The binder covers a mixed surface on a histidine phosphatase family protein from Proteiniclasticum: a hydrophobic patch, flanked by acidic side chains and a loop.

Target: MNLEIVFLRHGIAENRAKDGTDYNRKLTREGKDKLEKRLPYLKELITYKDQVEIWSSPLLRAKETAEILAESVYTDKIFYYDFIGEGDFDNFLMSVVREKEEKTIFVVGHEPYLGEWAYELADQSIGFKKGSAAAFTVKLYDNRIPETQDMIEEASFSWYLTSKEMEKTGKKKD

Starting minibinder: ATVKQLSPSQVRISVNGNSVTYTIVDKGRVVDAEANLPRGPLTDAERAEIADALRWVLVKNFRARKRRQRAERRQ

A model of the two together, with the target as the first chain:
Amino acid sequence: MNLEIVFLRHGIAENRAKDGTDYNRKLTREGKDKLEKRLPYLKELITYKDQVEIWSSPLLRAKETAEILAESVYTDKIFYYDFIGEGDFDNFLMSVVREKEEKTIFVVGHEPYLGEWAYELADQSIGFKKGSAAAFTVKLYDNRIPETQDMIEEASFSWYLTSKEMEKTGKKKD
Amino acid sequence: ATVKQLSPSQVRISVNGNSVTYTIVDKGRVVDAEANLPRGPLTDAERAEIADALRWVLVKNFRARKRRQRAERRQ
Repeated sequence: MNLEIVFLRHGIAENRAKDGTDYNRKLTREGKDKLEKRLPYLKELITYKDQVEIWSSPLLRAKETAEILAESVYTDKIFYYDFIGEGDFDNFLMSVVREKEEKTIFVVGHEPYLGEWAYELADQSIGFKKGSAAAFTVKLYDNRIPETQDMIEEASFSWYLTSKEMEKTGKKKD
Repeated sequence: ATVKQLSPSQVRISVNGNSVTYTIVDKGRVVDAEANLPRGPLTDAERAEIADALRWVLVKNFRARKRRQRAERRQ
């Protein structure tokens, strides 16, 4: 069984929230506009266009990015996980191995964690720019023992696109 | 649940006096599961707990495998 995992770094955010907390730093107007323009092109690149989920950090800049992404790739399945905002790769992998259907999962998160996760998952050294994405294929074992069907056999890198490169790819298809 | 590594390829997972021993080979493939159930059949909750403990073992094994492969490439 294959999963497509797409790491997406949140868009351009304010330097400080009104309440001074990192949690409530929101996207700038520019950040929202760029995401709205560019994220729809990802729909053309993903493998499982009809089975799409979004797993997001609960931090406001990631939540806002996930909401724009959901409209851009036509899904209403958004889930919020603390492990994405905290960089907990083990709990991310635990959630991956519980999946039972082939699908595309966008993971909306932050640096330095997404870069670390790309390396830990598939040996890719990626410095994610804001609004950039990298895609991976994760192969899960079809074990004979039902309770163990969710084991990761391998993970492979597919592509990396900056926010601007998403736009260039879409313009070529026009 | 309690996890005990019995050998390089075998792990035993125990809950409420019952256990399952898994044989795990190349790339984390589970090739055998042997139950020891002196307390009777596992409940659904006990089965779920054992499955989650096994998933943790397999996740840790995947990460260890990646680290070993990287170390070998540097030699």

All structures and binding effects here are computed, not measured, and may be mistaken. The binder lays its helix across the target's L93, M94 and L121, running on toward E120 and D123. Residues numbered up to 75 below are the binder's, and higher ones are the target's. Each step mutates the reference, the best design so far.

## Step 1: Strand and helix

After D32→N + W56→F + R70→K, the binder is predicted to hold the target more loosely than the starting design does. F56 no longer reaches target N91, and K70 lacks arginine's salt bridges to E120 and D123. K66 also loses its bridge to D123, so several losses may contribute.

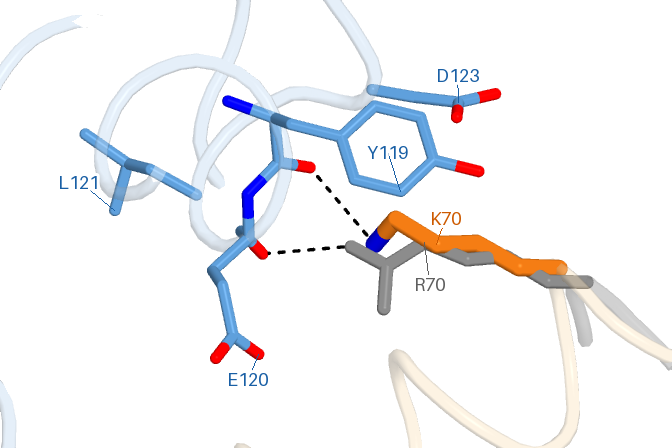
R70→K beside target Y119, E120 and D123, with the old side chain gray, the new one orange and target residues blue. These views use one predicted model apiece and draw its polar contacts as dashes; the text counts only contacts that most of the models share.

## Step 2: The early helix

The complex with D32→E + L54→A + R55→K is likely no different in strength from the reference. A54 only grazes target T148. K55 gives up a salt bridge to D150 but no longer crowds the positive R98, which may even things out.

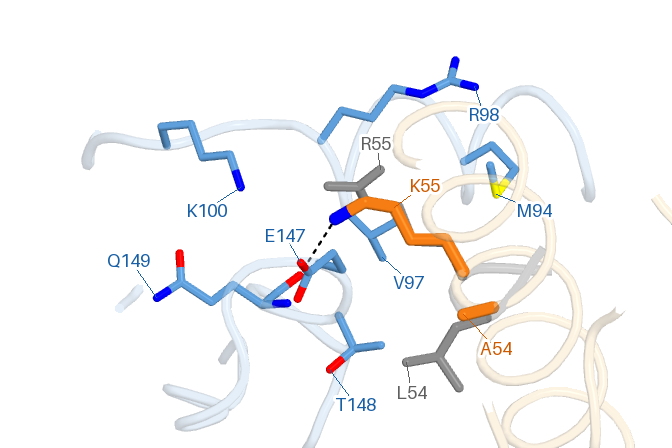
R55→K and L54→A near target M94, V97, R98 and T148.

## Step 3: Loop and mid-helix

D26→P + F62→W is a predicted improvement and becomes the reference. W62 meets the same target residues as phenylalanine, L93, L121 and I152, and its larger ring may fill that hydrophobic site better. P26 makes no lasting contact but could stiffen its loop, so the credit is unresolved.

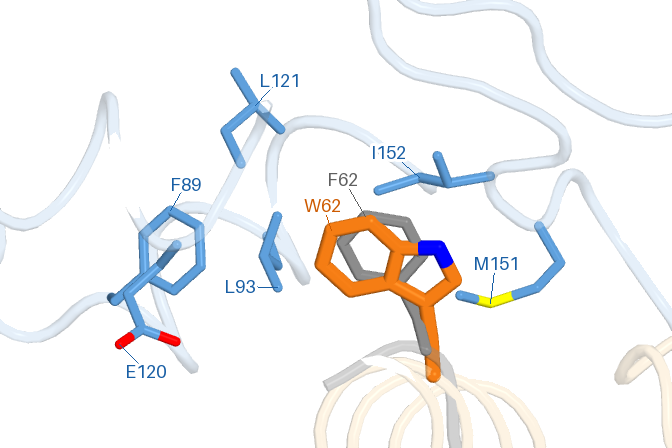
F62→W among target L93, L121 and I152.

## Step 4: Around target M94

After D52→E + W56→R, the modelled grip is about as tight as the reference's. E52 keeps the salt bridge to target R98 and adds packing on M94. R56 keeps M94 but loses D90 and N91, so tryptophan's broad coverage seems dispensable in this pairing.

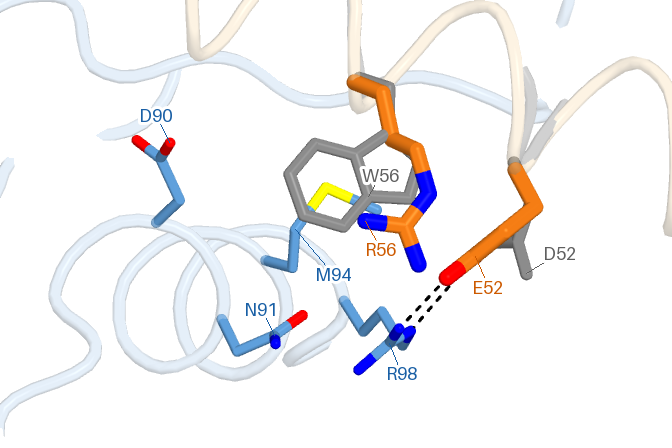
W56→R and D52→E near target D90, N91, M94 and R98.

## Step 5: The binder's loop

The complex with V25→A + R29→Q is likely tighter, and both mutations carry forward. Q29 rests against target Y141, which arginine only brushed in the reference, while position 25 stays off the interface. V59 also gains M94 and M151, hinting at a better-seated helix.

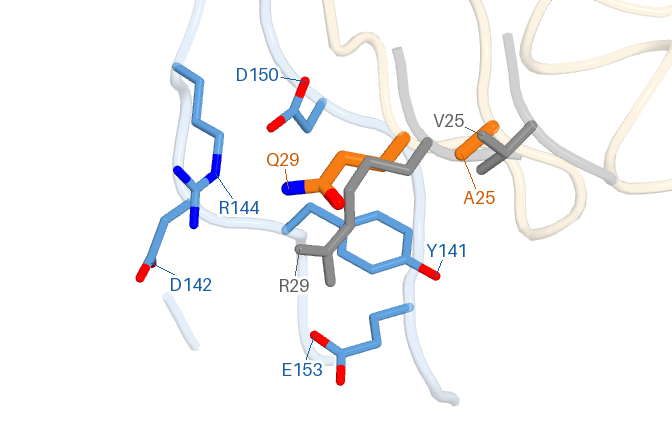
R29→Q and V25→A near target Y141 and R144.

## Step 6: Positions 33 and 70

A33→L + R70→H is a predicted regression. L33 packs more fully on target I145, and H70 hydrogen-bonds to D123. But the shorter, mostly neutral histidine loses both salt bridges and the bond to E120's backbone, which may outweigh those gains.

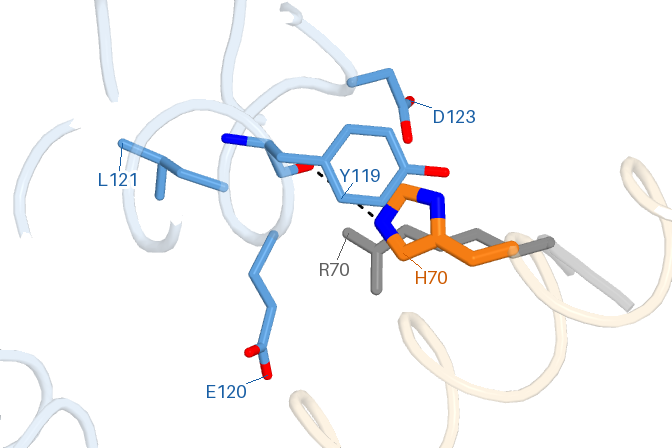
R70→H beside target Y119, E120 and D123.

## Step 7: Along the helix

After V59→L + R70→Y, the binder is expected to hold on more loosely. Y70 lies along target Y119, E120, A122 and D123 but forms no salt bridges. L59 trades M151 for V97, and the binder's loop lets go of Y141, suggesting that the added bulk shifts the fit.

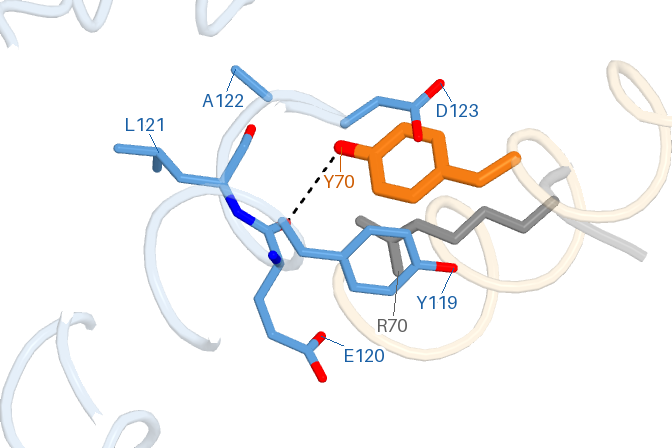
R70→Y against target Y119, E120, A122 and D123.

## Step 8: Both ends of the interface

The complex with Q29→M + R70→Q is likely about as tight as the reference, which stays. M29 touches target R144 as well as Y141. Q70 hydrogen-bonds to D123 and the backbone of Y119, so losing this position's salt bridges can be tolerated, perhaps with help from M29.

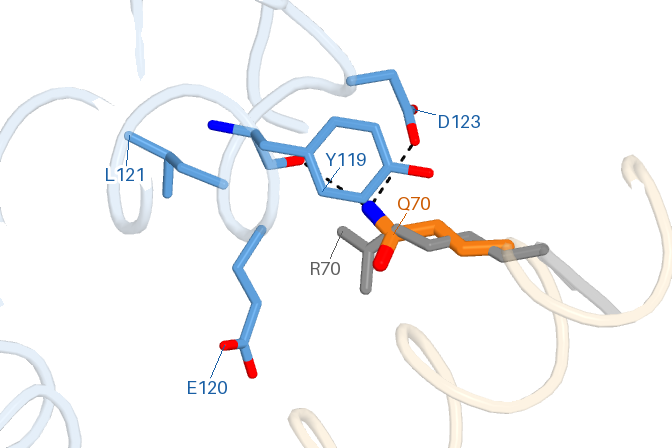
R70→Q beside target Y119, E120 and D123.

## Step 9: Strand and helix end

V31→E + K66→I + R74→L is a setback in the prediction. E31 gains a backbone hydrogen bond with target R144, but I66 cannot pair with D123, and L74 drops a hydrogen bond to Y119. Hydrophobic side chains seem poorly matched to this polar edge.

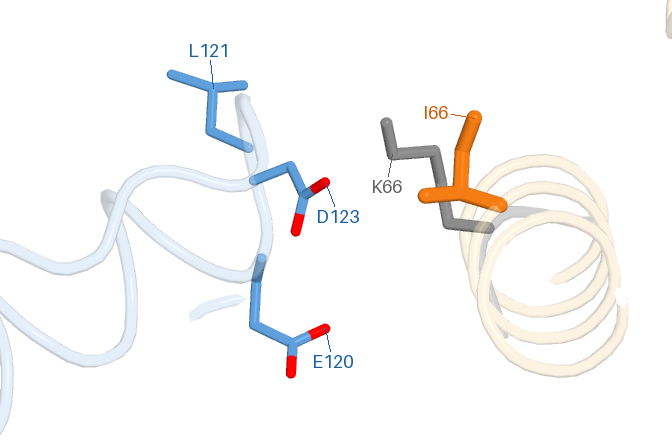
K66→I near target E120 and D123.

## Step 10: Positions 62 and 66

After W62→M + K66→N, predicted binding is far weaker, and no reliable pose emerges. In the reference, W62 nestles among target L93, L121, M151 and I152 and hydrogen-bonds to I152's backbone. Methionine lacks the ring and its NH, and asparagine lacks the charge to pair with D123. Either could matter.

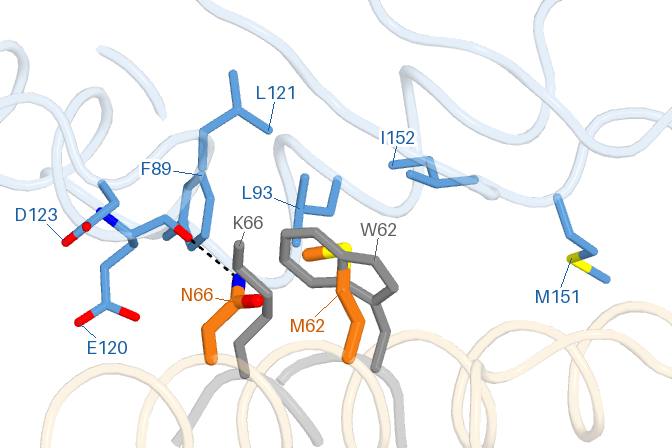
W62→M and K66→N near target L93, L121, D123 and I152.

## Step 11: The middle of the helix

The complex with W62→F + R63→Y + K66→R is likely far looser, and the model cannot settle on a placement. The starting design docked with F62, and R66 stays positive, so suspicion falls on position 63. Arginine there packs on target F89 and L93 while bridging to D90 and E120, a double role that tyrosine cannot play.

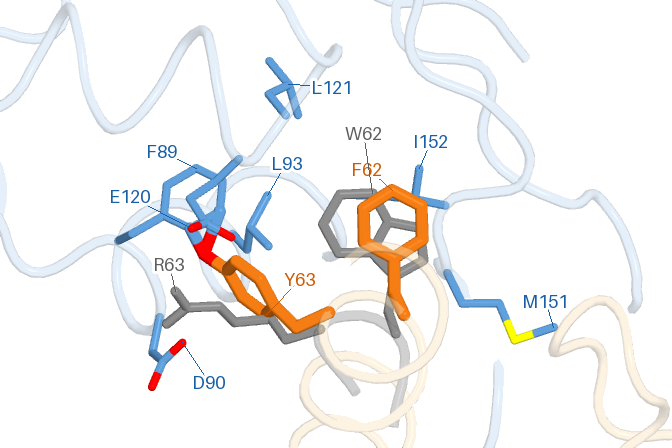
R63→Y and W62→F near target F89, D90, L93 and E120.

## Step 12: Facing two aspartates

K60→E + R73→Q is a large predicted regression. E60 turns a salt bridge with target D90 into a close meeting of negative charges, and Q73 loses touch with D123. W62's hydrogen bond also disappears, so the disruption may reach the hydrophobic center.

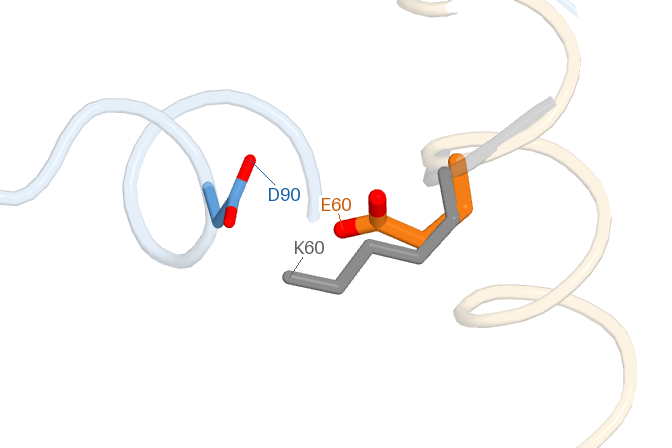
K60→E beside target D90.

## Step 13: Positions 31, 58 and 66

After V31→L + L58→I + K66→D, the modelled hold is far looser, with no dependable pose. V31 hardly touched the target, but L58 packed on M151, and isoleucine branches differently. D66 would also face the like-charged D123, a plausible but unproven cause.

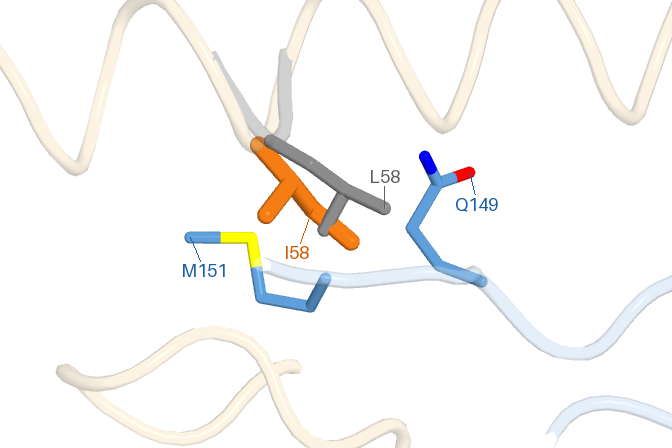
L58→I near target Q149 and M151.

## Step 14: Positions 30 and 70

The complex with V30→Y + R70→E is likely much looser. Y30 finds no lasting partner. E70 still touches target Y119 but loses the bridges to E120 and D123, and its negative charge probably suits those neighbors poorly.

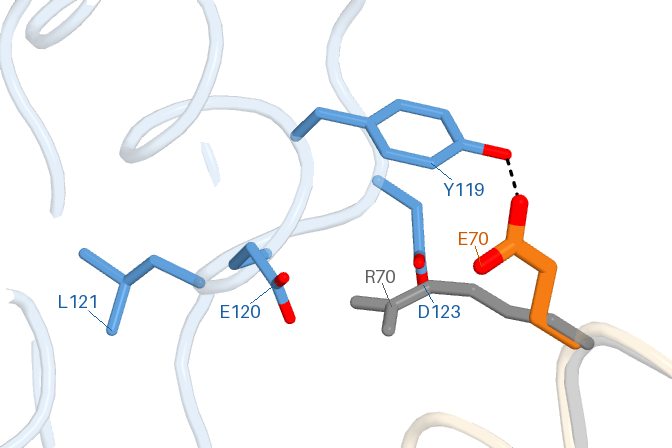
R70→E near target Y119, E120 and D123.

## Step 15: Three scattered sites

A33→L + R47→Q + K66→E falls behind the reference in the prediction. L33 again packs on target I145, but Q47 gives up a salt bridge to E147 and E66 gives up one to D123. Added packing apparently does not repay the lost charge pairs.

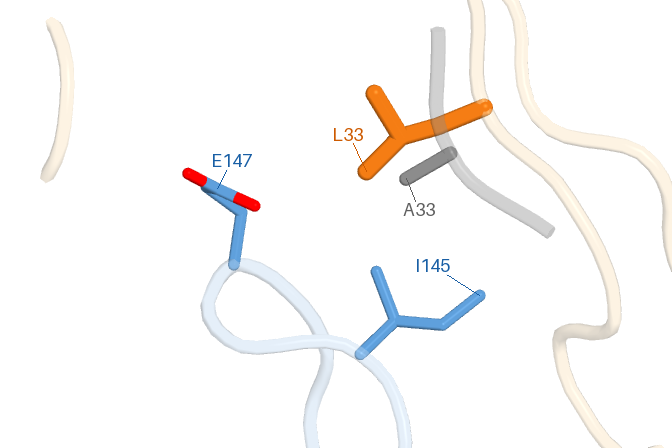
A33→L near target I145 and E147.

## Step 16: The periphery

After K4→E + K27→G + N61→E, the binder is predicted to hold on more tightly, and this becomes the reference. The contacts do not explain why. Positions 4 and 61 stay clear of the target, and G27 keeps the same backbone hydrogen bond to target Y141 that lysine made.

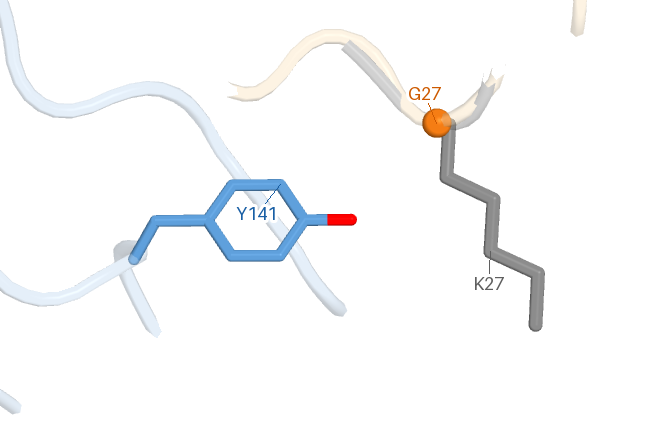
K27→G beside target Y141.

## Step 17: Positions 55 and 59

The complex with R55→M + V59→A is likely far looser and has no trustworthy pose. R55 lay across target M94, V97 and R98 and hydrogen-bonded to Q149, while V59 covered L93, M94 and M151. Losing the polar tip and shrinking the valine may leave the helix poorly anchored.

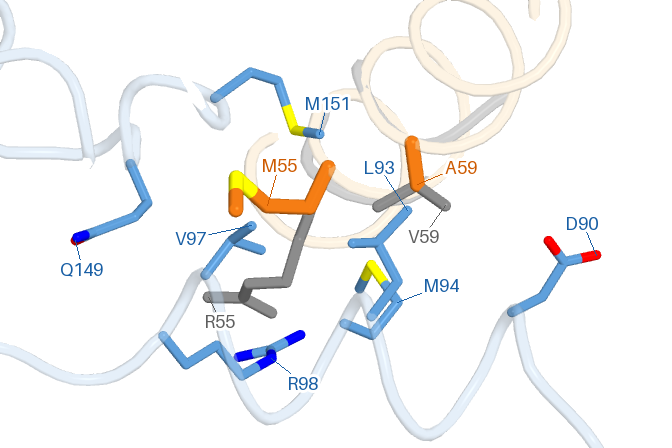
R55→M and V59→A near target L93, M94, V97 and Q149.

## What the target wants

The best design comes from step 16 and is predicted to bind far better than the start. It carries K4→E + V25→A + D26→P + K27→G + R29→Q + N61→E + F62→W.

Final binder: ATVEQLSPSQVRISVNGNSVTYTIAPGGQVVDAEANLPRGPLTDAERAEIADALRWVLVKEWRARKRRQRAERRQ

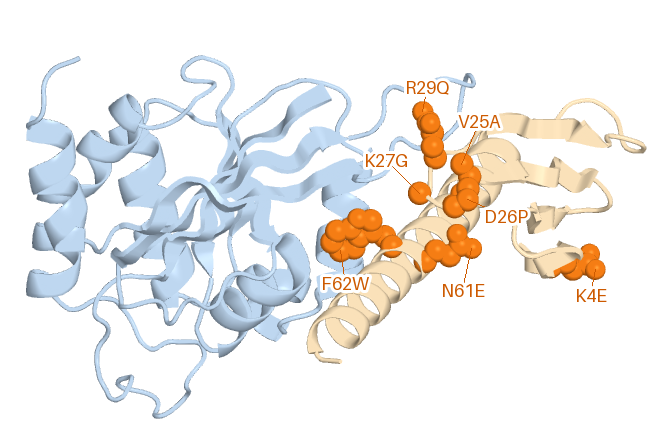
The whole final complex, with the target pale blue, the binder pale orange and side chains that differ from the start as orange spheres.

The predictions favor a hydrophobic center on the binder's helix: leucine at 58, valine at 59 and tryptophan at 62, covering target L93, M94, L121, M151 and I152. Beside it, position 55 suits a long chain with a polar tip, arginine or lysine. In the loop, glutamine or methionine at 29 fits against target Y141.

Around that center, they favor positive side chains facing the target's acids: K60 at D90, R63 between D90 and E120, and K66, R70 and R73 near D123. Position 70 has some leeway, since glutamine holds level alongside M29.

Avoid acidic residues at 60, 66 and 70, and be wary of resizing V59 or replacing R63. Because mutations always came in groups, these are inferred preferences rather than isolated effects.